The target was a bacterial protein annotated as containing the C-terminal domain of the DNA mimic DMP19.

Target sequence: MDKQEVAELVKVMEDEVNKGGFHQFFYNNAGDNTMEIIQALETIGALKMADIVKRAASMFPGGIPPKDRFVRQRILLANFPHAVAFESLNNEFFDYPDNLSSLVKRHLQQG

Starting antibody Fv: VH: EVQLQESGAELMKPGASVKISCKATGYNFTDYLIEWIKQRPGHSLEWIGEILIGYGIIYYNEKVKGKVTFTADASSNTAYMQLSSLTSEDSAVYYCARRDNGILYWGQGTTLTVSS VL: DIELTQSPATLSVTPGDSVSLSCRASQSISNSLHWYQQKSHESPRLLIKYASTLHSGIPSRFSGSGSGTDFTLSINSVETEDFGVYFCQQIYNMPLTFGGGTKLDIK

A model of the two together, with the target as the first chain:
Amino acid sequence: MDKQEVAELVKVMEDEVNKGGFHQFFYNNAGDNTMEIIQALETIGALKMADIVKRAASMFPGGIPPKDRFVRQRILLANFPHAVAFESLNNEFFDYPDNLSSLVKRHLQQG
Amino acid sequence: EVQLQESGAELMKPGASVKISCKATGYNFTDYLIEWIKQRPGHSLEWIGEILIGYGIIYYNEKVKGKVTFTADASSNTAYMQLSSLTSEDSAVYYCARRDNGILYWGQGTTLTVSS
Amino acid sequence: DIELTQSPATLSVTPGDSVSLSCRASQSISNSLHWYQQKSHESPRLLIKYASTLHSGIPSRFSGSGSGTDFTLSINSVETEDFGVYFCQQIYNMPLTFGGGTKLDIK
């Protein structure tokens, strides 16, 4: 992934989780890239945020959210019909244990 | 190569039941939605519903509730749709299709004719 | 249920003509609309995905436009192989629904 791609993945995830938590993130097309987003967070050194996203992702059967949005939405509707299942992880995210804007800015400036 | 092979044409009497098969090759059968779609002669396409085999998730169109049952056999990579209490309204071509990122990969269709 | 209304029901043209087919949704479906072509005794063939994206292997004379409730499939310089029925499908909400179709006939 190039530096702009990393920054975009982190921004899209951040926007979705801030607007509607992990339920909204997984429901929408940003969730198609969950594994790439975890990788992007690790790349910028946001290791606490990466762990939060990994733990949210692990709530799916098989431990990995399907890349296919239709499949992922069907699982969300069946297994997590309300966003309450992600509430604890949302709260960890909202504590901002990593300063994402600083880490993204530093990453973009490396090159 | 993704391929969906449906069972052959069926000629049935009213009141009977029929089971249409859809054999999948070329992909991980349990990871994708299988869609079932009906088309009566001269009519548009009608979504019957879908099954996500690996997760045990099934959705039926409300219009066909009680008429159809979806099952699958992961060991043979085959999905099934059973139609019960057949009437002439059930005469149609029935397609199975695999959905991948919004795109359908269609079977060839199974023609069902219900007549006395 | 989201209703899709296609017009015209039938369109008679000469090869070489350019045409536009309409699909209107009963509510906003964003860009979650696909266009299919179906020839007699065949499975539907995907032409346009997500309102405007040409599917792989489809001739560039096909194009799609629109968002929300109003969608258009355009065919520049119709060829004899293009005659058949065209359906739109919404993939925004279950139940997934199809339009009634537009038949493209030779004049």
């Amino acid at each position: 992934m190039d530096k702009q791609e990393v920054a975009e993945l982190v921004k899209v995830m951040e926007d979705e989780v801030n607007k509607g938590g992990f339920h909204q993130f997984f429901y929408n097309n940003a969730g198609d890239n969950t594994m790439e987003i975890i990788q992007a967070l690790e790349t910028i050194g946001a290791l606490k945020m990466a762990d939060i996203v990994k733990r949210a992702a692990s709530m799916f059967p098989g431990g990995i959210p399907p890349k296919d949005r239709f499949v992922r939405q069907r699982i969300l509707l069946a297994n997590f019909p309300h966003a309450v299942a992600f509430e604890s992880l949302n709260n960890e995210f909202f504590d901002y244990p990593d300063n994402l804007s600083s880490l993204v800015k530093r990453h973009l400036q490396q090159g | 190569e993704v391929q969906l092979q449906e069972s052959g044409a069926e000629l049935m009497k009213p009141g009977a039941s029929v089971k249409i098969s859809c054999k999948a090759t070329g992909y991980n059968f349990t990871d994708y939605l299988i869609e079932w779609i009906k088309q009566r002669p001269g009519h548009s396409l009608e979504w019957i519903g879908e099954i996500l085999i690996g997760y045990g998730i099934i959705y039926y169109n409300e219009k066909v509730k009680g008429k159809v049952t979806f099952t699958a056999d992961a060991s043979s990579n085959t999905a099934y749709m059973q139609l019960s209490s057949l009437t002439s309204e059930d005469s149609a071509v029935y397609y199975c299709a695999r959905r991948d990122n919004g795109i359908l990969y269609w079977g060839q269709g199974t023609t069902l004719t219900v007549s006395s | 249920d989201i209703e899709l209304t296609q017009s015209p029901a039938t369109l008679s043209v000469t090869p070489g003509d350019s045409v536009s087919l309409s699909c209107r949704a009963s509510q906003s479906i964003s860009n979650s609309l696909h266009w299919y072509q179906q020839k007699s005794h065949e499975s539907p063939r995907l032409l346009i995905k997500y309102a405007s994206t040409l599917h792989s292997g489809i001739p560039s004379r096909f194009s799609g436009s629109g968002s929300g409730t109003d969608f258009t499939l355009s065919i520049n310089s119709v060829e004899t192989e293009d005659f058949g029925v065209y359906f739109c499908q919404q993939i925004y909400n279950m139940p997934l629904t199809f339009g009634g179709g537009t038949k493209l006939d030779i004049k």

The site centred on a helical stretch of the target bearing Arg69, Phe70, Val71, Arg74, Ile75, Leu77 and Ala78. Beside it lay the loop residues Pro61, Pro66, Lys67 and Asp68, and another helical residue, Tyr27. Residues are numbered sequentially along each chain, not by an antibody scheme. Every structure and effect on binding described here was predicted computationally, not measured.

## Mutant 1: heavy-chain T30P and N101D

In the starting design, heavy-chain Thr30 in CDR-H1 had no consistent contact with the target, while Asn101 in CDR-H3 made a backbone hydrogen bond to target Asp68. With T30P and N101D, the modelled interaction got weaker, and the starting design remained the current lead.

The mutant could not be placed reliably on the target. Proline may have strained CDR-H1, or a second carboxylate beside heavy-chain Asp100 may have put too much negative charge near target Asp68.

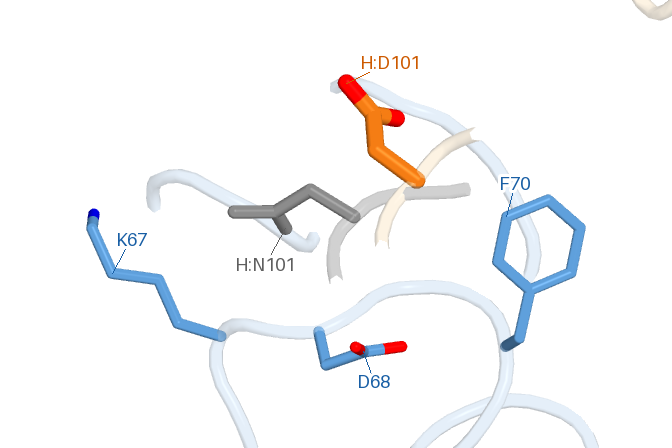
Heavy-chain N101D, with the old side chain in gray, the new one in orange, and target Lys67, Asp68 and Phe70 in blue. In every panel, a dashed line is a polar contact in that particular model; only those that persist from model to model count as bonds in the text.

## Mutant 2: heavy-chain D100K and N101D

N101D was next paired with D100K. Heavy-chain Asp100 had held its negative charge close to target Asp68, the hydrogen-bond partner of heavy-chain Asn101. This mutant scored far above the starting design and became the current lead.

Heavy-chain Lys100 only grazed target Asp68, and heavy-chain Tyr32 now packed against that residue. The new Asp101 kept the backbone bond, although it brought a like charge of its own near the target aspartate. No salt bridge appeared, so the gain probably reflected a less negative CDR-H3, perhaps helped by the added packing.

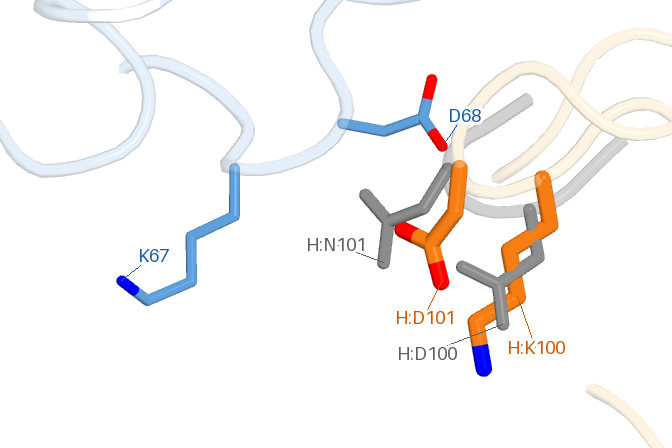
Heavy-chain D100K and N101D beside target Lys67 and Asp68.

## Mutant 3: light-chain N93V and M94W

Both substitutions fell in CDR-L3, where Asn93 had brushed target Tyr27 and Met94 had rested against target Arg74. The modelled interface deteriorated sharply, and neither was kept.

No dependable binding pose emerged. A rigid indole may have been too large for the space that flexible methionine filled, though the loss of the asparagine could also have mattered.

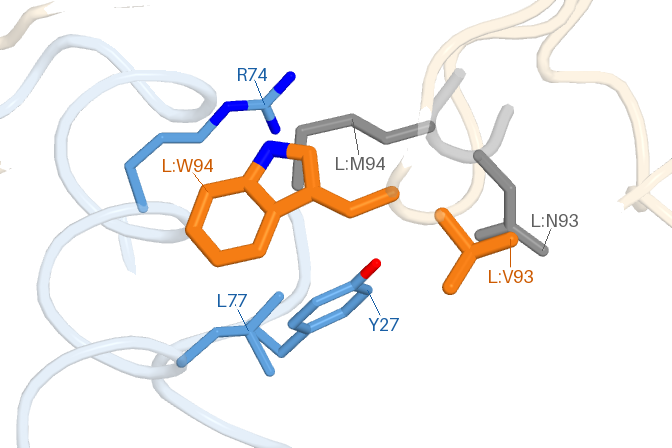
Light-chain N93V and M94W with target Tyr27, Arg74 and Leu77.

## Mutant 4: heavy-chain Y59I and light-chain Y50I

Two tyrosines became isoleucines. Heavy-chain Tyr59 in CDR-H2 had lain against target Arg74 and hydrogen-bonded to the backbone of Arg74 and Ala78. Light-chain Tyr50 in CDR-L2 had just reached target Phe70. The mutant was far inferior by the score and was dropped.

Its position on the target was uncertain. Isoleucine has neither the reach nor the hydroxyl of tyrosine, so lost contacts at heavy-chain position 59 were a plausible cause, but the light-chain substitution could not be excluded.

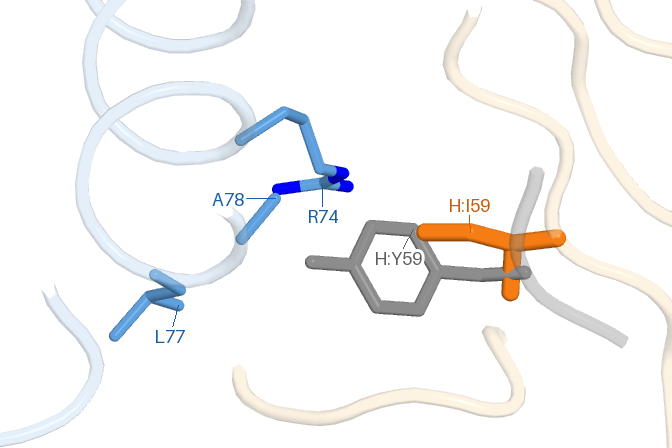
Heavy-chain Y59I near target Arg74, Leu77 and Ala78.

## Mutant 5: heavy-chain L52P and K100D

L52P replaced a CDR-H2 leucine that packed against target Val71, and K100D restored aspartate where lysine had lightly touched target Asp68. The modelled interaction got much weaker, leaving the current lead unchanged.

The prediction gave no trustworthy contacts. K100D recreated the adjacent aspartates of mutant 1, which again suggested repulsion from target Asp68. Proline may also have distorted CDR-H2 and cost it a hydrophobic contact.

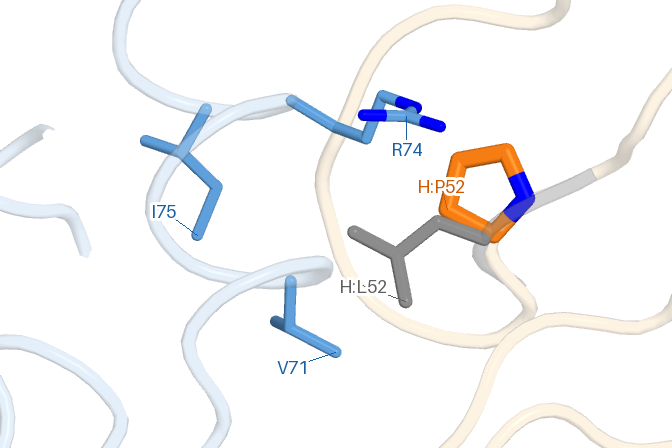
Heavy-chain L52P, overlaid on the current lead's pose, with target Val71, Arg74 and Ile75.

## Mutant 6: heavy-chain R99M and light-chain S32D

Heavy-chain Arg99 in CDR-H3 had leaned on target Phe70, whereas light-chain Ser32 in CDR-L1 had no regular partner. With R99M and S32D the modelled interface improved, and both were carried forward.

Heavy-chain Met99 preserved the packing on target Phe70, and light-chain Asp32 formed a salt bridge with target Arg69. The new charge pair probably helped, and so might an uncharged side chain against an aromatic ring flanked by target arginines. The two contributions were not separated.

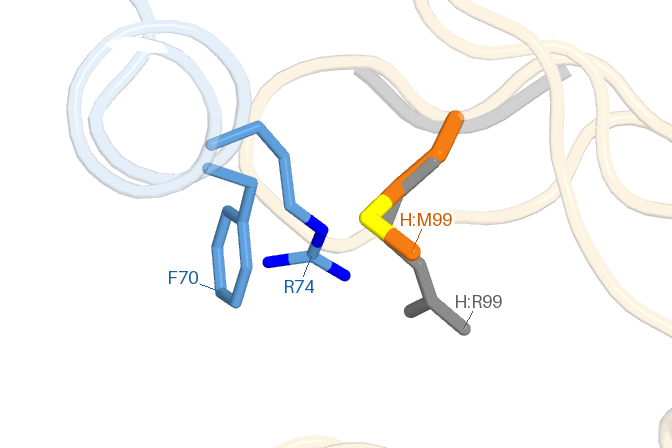
Heavy-chain R99M with target Phe70 and Arg74.

## Mutant 7: heavy-chain E50Q and light-chain I91N

Heavy-chain Glu50 in CDR-H2 had both packed against target Arg74 and formed a salt bridge with it. Light-chain Ile91 in CDR-L3 had sat against target Phe70. The mutant carrying E50Q and I91N scored below the current lead and was set aside.

Both new residues kept their packing partners, but the salt bridge became a hydrogen bond, and heavy-chain Tyr59 gained a bond to the backbone of target Arg74. These bonds may not have made up for the lost charge pair, and polar asparagine was probably a poorer match for a phenyl ring.

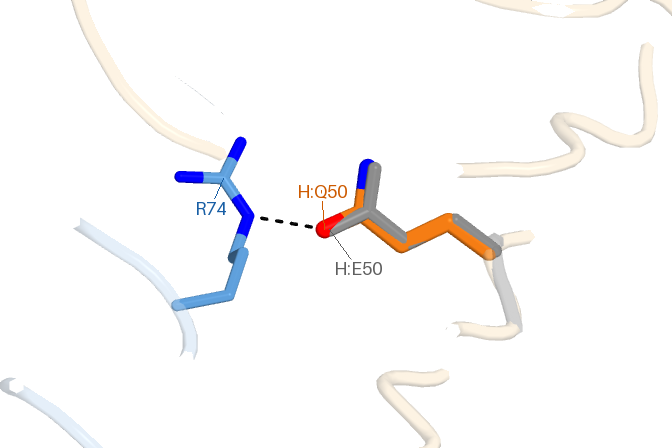
Heavy-chain E50Q beside target Arg74.

## Mutant 8: heavy-chain Y32V and light-chain L96F

Y32V shortened the CDR-H1 residue lying against target Asp68, while L96F enlarged a CDR-L3 residue in marginal contact with target Arg74. The pair was inferior by the score and was not retained.

Heavy-chain Val32 had no stable contact, and light-chain Phe96 still only skimmed target Arg74. Heavy-chain Leu33, Leu52 and Ile57 picked up packing on target Val71, Ile75 and Arg74, respectively. Losing the tyrosine's contact may have outweighed those additions.

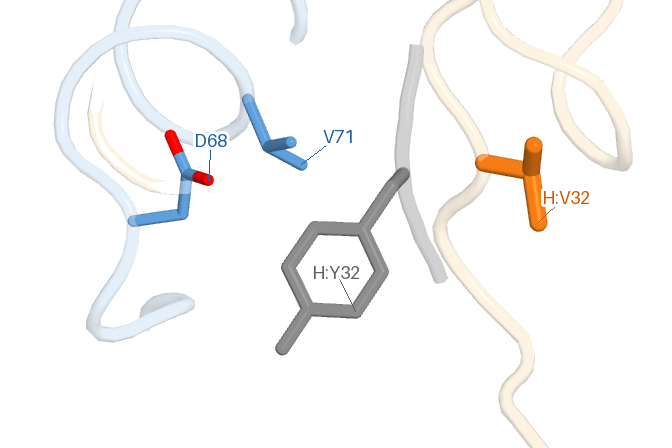
Heavy-chain Y32V with target Asp68 and Val71.

## Mutant 9: heavy-chain D101Y and light-chain L33F

Heavy-chain Asp101 had made its backbone hydrogen bond to target Asp68 despite their like charges. Light-chain Leu33 in CDR-L1 had no persistent target contact. After D101Y and L33F, the modelled interaction got stronger, and this mutant became the current lead.

Heavy-chain Tyr101 kept the backbone bond, removed the like charge and packed against target Lys67 and Asp68. That may have helped, but the tyrosine could not be given sole credit. Light-chain Phe33, although it too lacked a steady contact, might have influenced the shape of its loop.

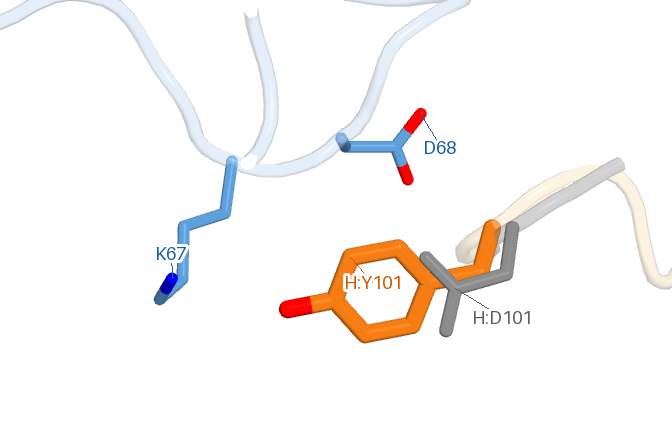
Heavy-chain D101Y next to target Lys67 and Asp68.

## Mutant 10: heavy-chain Y59W and K100Y

In the current lead, heavy-chain Tyr59 packed against target Arg74, and heavy-chain Lys100 made only glancing contact with target Asp68. Y59W and K100Y together left the score about level, so the lead stayed as it was.

The tryptophan packed against target Leu77 and Ala78 instead, possibly trading one contact for others of similar worth. The new tyrosine touched target Asp68 as lightly as lysine had. This suggested that avoiding an acid at heavy-chain position 100 mattered more than supplying a positive charge.

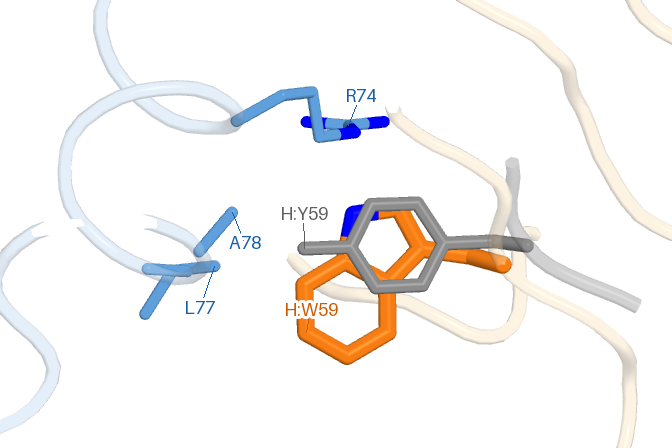
Heavy-chain Y59W with target Arg74, Leu77 and Ala78.

## Mutant 11: heavy-chain G102Y and light-chain I91V

Both positions faced target Phe70, which heavy-chain Gly102 in CDR-H3 had grazed and light-chain Ile91 had packed against. The combination of G102Y and I91V scored far below the current lead and was discarded.

Heavy-chain Tyr102 hydrogen-bonded to target Arg69 and Gln73 and packed against Arg69 and Phe70, while heavy-chain Leu33 gained contact with target Val71. Light-chain Val91, however, scarcely reached target Phe70. The contacts alone did not explain so large a fall, though CDR-H3 may have needed glycine's small size or flexibility.

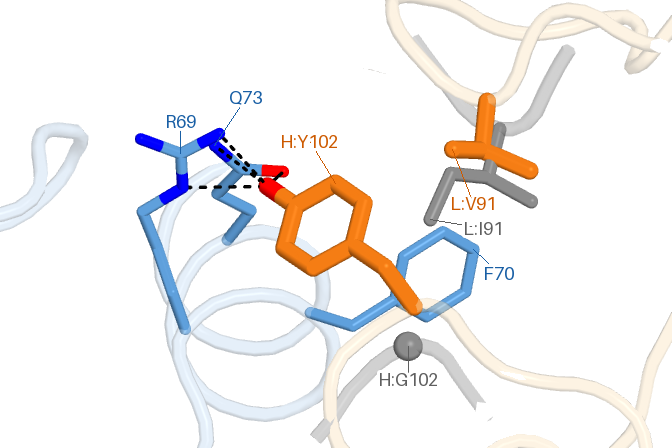
Heavy-chain G102Y and light-chain I91V among target Arg69, Phe70 and Gln73.

## Mutant 12: heavy-chain Y101D and light-chain M94L

Y101D removed the ring that lay against target Lys67 and Asp68, and M94L replaced the methionine resting on target Arg74. The modelled interaction was essentially unchanged, and the current lead was retained.

Heavy-chain Asp101 kept the backbone bond but again placed a like charge near target Asp68. Light-chain Leu94 maintained the packing on target Arg74. Either leucine offset the loss of tyrosine, or tyrosine had contributed less to mutant 9 than its contacts implied.

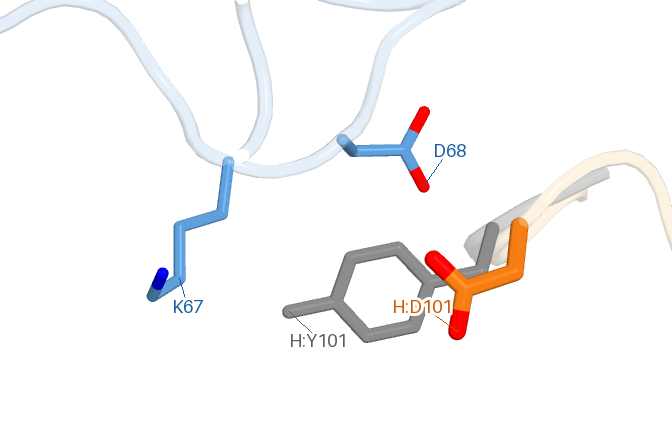
Heavy-chain Y101D beside target Lys67 and Asp68.

## Mutant 13: heavy-chain M99H and light-chain M94Y

Rings replaced two methionines: heavy-chain Met99, which touched target Phe70, and light-chain Met94, which touched target Arg74. The modelled interface deteriorated, and neither substitution was adopted.

Both packing contacts survived, and the tyrosine added a hydrogen bond to target Arg74, so the contacts offered no clear explanation. Flexible aliphatic side chains may have fitted better, a reading consistent with the tryptophan and leucine mutants at light-chain position 94.

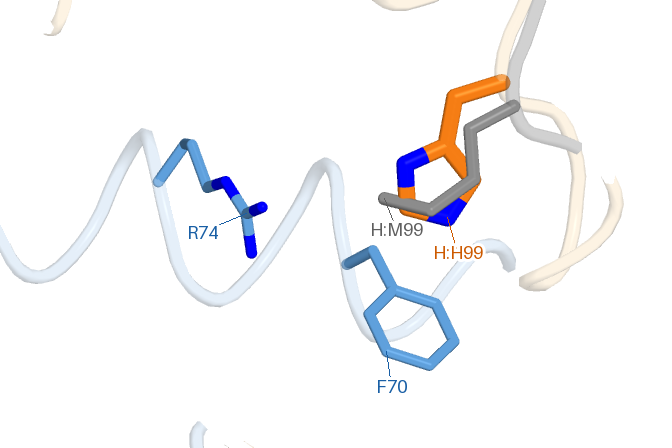
Heavy-chain M99H near target Phe70 and Arg74.

## Mutant 14: heavy-chain D31F and light-chain I91W

Heavy-chain Asp31 in CDR-H1 had brushed target Val71, and light-chain Ile91 had packed against target Phe70. With D31F and I91W, the design was far inferior by the score, and the current lead stood.

The phenylalanine still only brushed target Val71. The tryptophan packed against target Arg69 and Phe70, and new contacts joined light-chain Leu96 to target Phe70 and heavy-chain Ile57 to target Arg74. Heavy-chain Tyr32, however, lost its packing on target Asp68, as in mutant 8. The bulky indole may have shifted how the antibody sat on the helix.

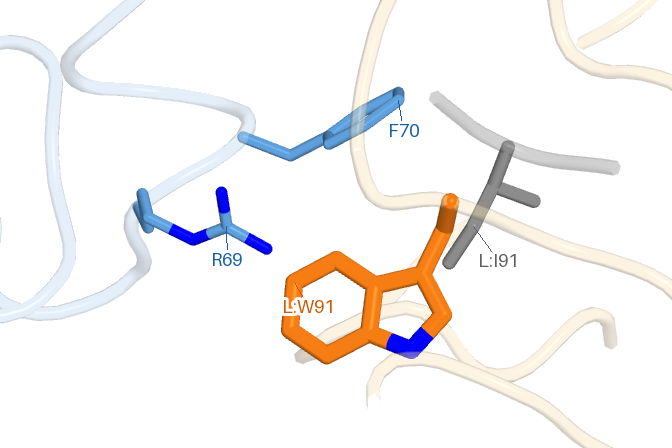
Light-chain I91W with target Arg69 and Phe70.

## Mutant 15: heavy-chain E50K and G102F

E50K reversed the charge of the glutamate paired with target Arg74, and G102F added a ring where glycine had just reached target Phe70. The modelled interaction got much weaker, and both substitutions were rejected.

No reliable arrangement of the complex was found. Lysine probably replaced attraction to target Arg74 with repulsion, and phenylalanine may have disturbed CDR-H3, as suspected for tyrosine at the same position.

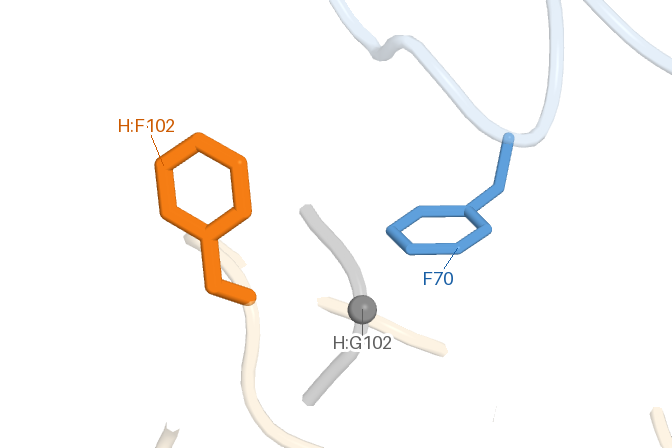
Heavy-chain G102F, overlaid on the current lead's pose, beside target Phe70.

## The best design and what the predictions favored

Mutant 9 was the best design overall, scoring far above the start with a confidently predicted interface. It carried heavy-chain R99M, D100K and N101Y, together with light-chain S32D and L33F.

Final sequence: VH: EVQLQESGAELMKPGASVKISCKATGYNFTDYLIEWIKQRPGHSLEWIGEILIGYGIIYYNEKVKGKVTFTADASSNTAYMQLSSLTSEDSAVYYCARMKYGILYWGQGTTLTVSS VL: DIELTQSPATLSVTPGDSVSLSCRASQSISNDFHWYQQKSHESPRLLIKYASTLHSGIPSRFSGSGSGTDFTLSINSVETEDFGVYFCQQIYNMPLTFGGGTKLDIK

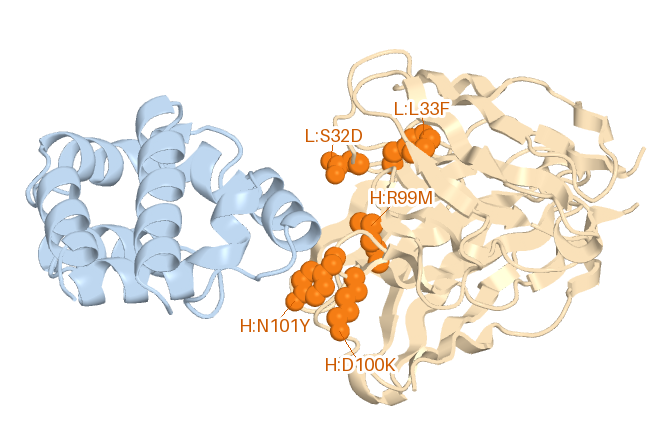
The whole final complex, with the target in pale blue, the binder in pale orange and the side chains that differ from the start as orange spheres.

Target Phe70 and Arg74 anchored the modelled interface, although the preferences around them remained inferences because substitutions came in pairs. Around Phe70, the predictions favored medium-sized hydrophobic side chains, namely heavy-chain Met99 and light-chain Ile91, with glycine kept at heavy-chain position 102. At target Arg74, they favored a salt bridge from heavy-chain Glu50, methionine or leucine at light-chain position 94, and an aromatic residue nearby at heavy-chain position 59. Heavy-chain Leu33, Leu52, Tyr55 and Ile57 supplied further packing along the helix, though of these only Leu52 was varied.

Toward the target loop, the predictions favored light-chain Asp32 opposite target Arg69 and heavy-chain Tyr32 against target Asp68. Heavy-chain position 100 accepted lysine or tyrosine. With lysine there, position 101 accepted tyrosine or aspartate, both keeping the backbone bond to target Asp68.

Lower-scoring designs pointed to what to avoid. In the heavy chain, that meant adjacent acids at 100 and 101, loss of the acid at 50, small aliphatic replacements for the tyrosines at 32 and 59, proline at 30 or 52, and rings at 99 or 102. In the light chain, it meant aromatic residues at 94 and smaller, polar or much bulkier replacements for Ile91. Overall, the predictions favored matched charges and side chains of fitting size over simply adding contacts.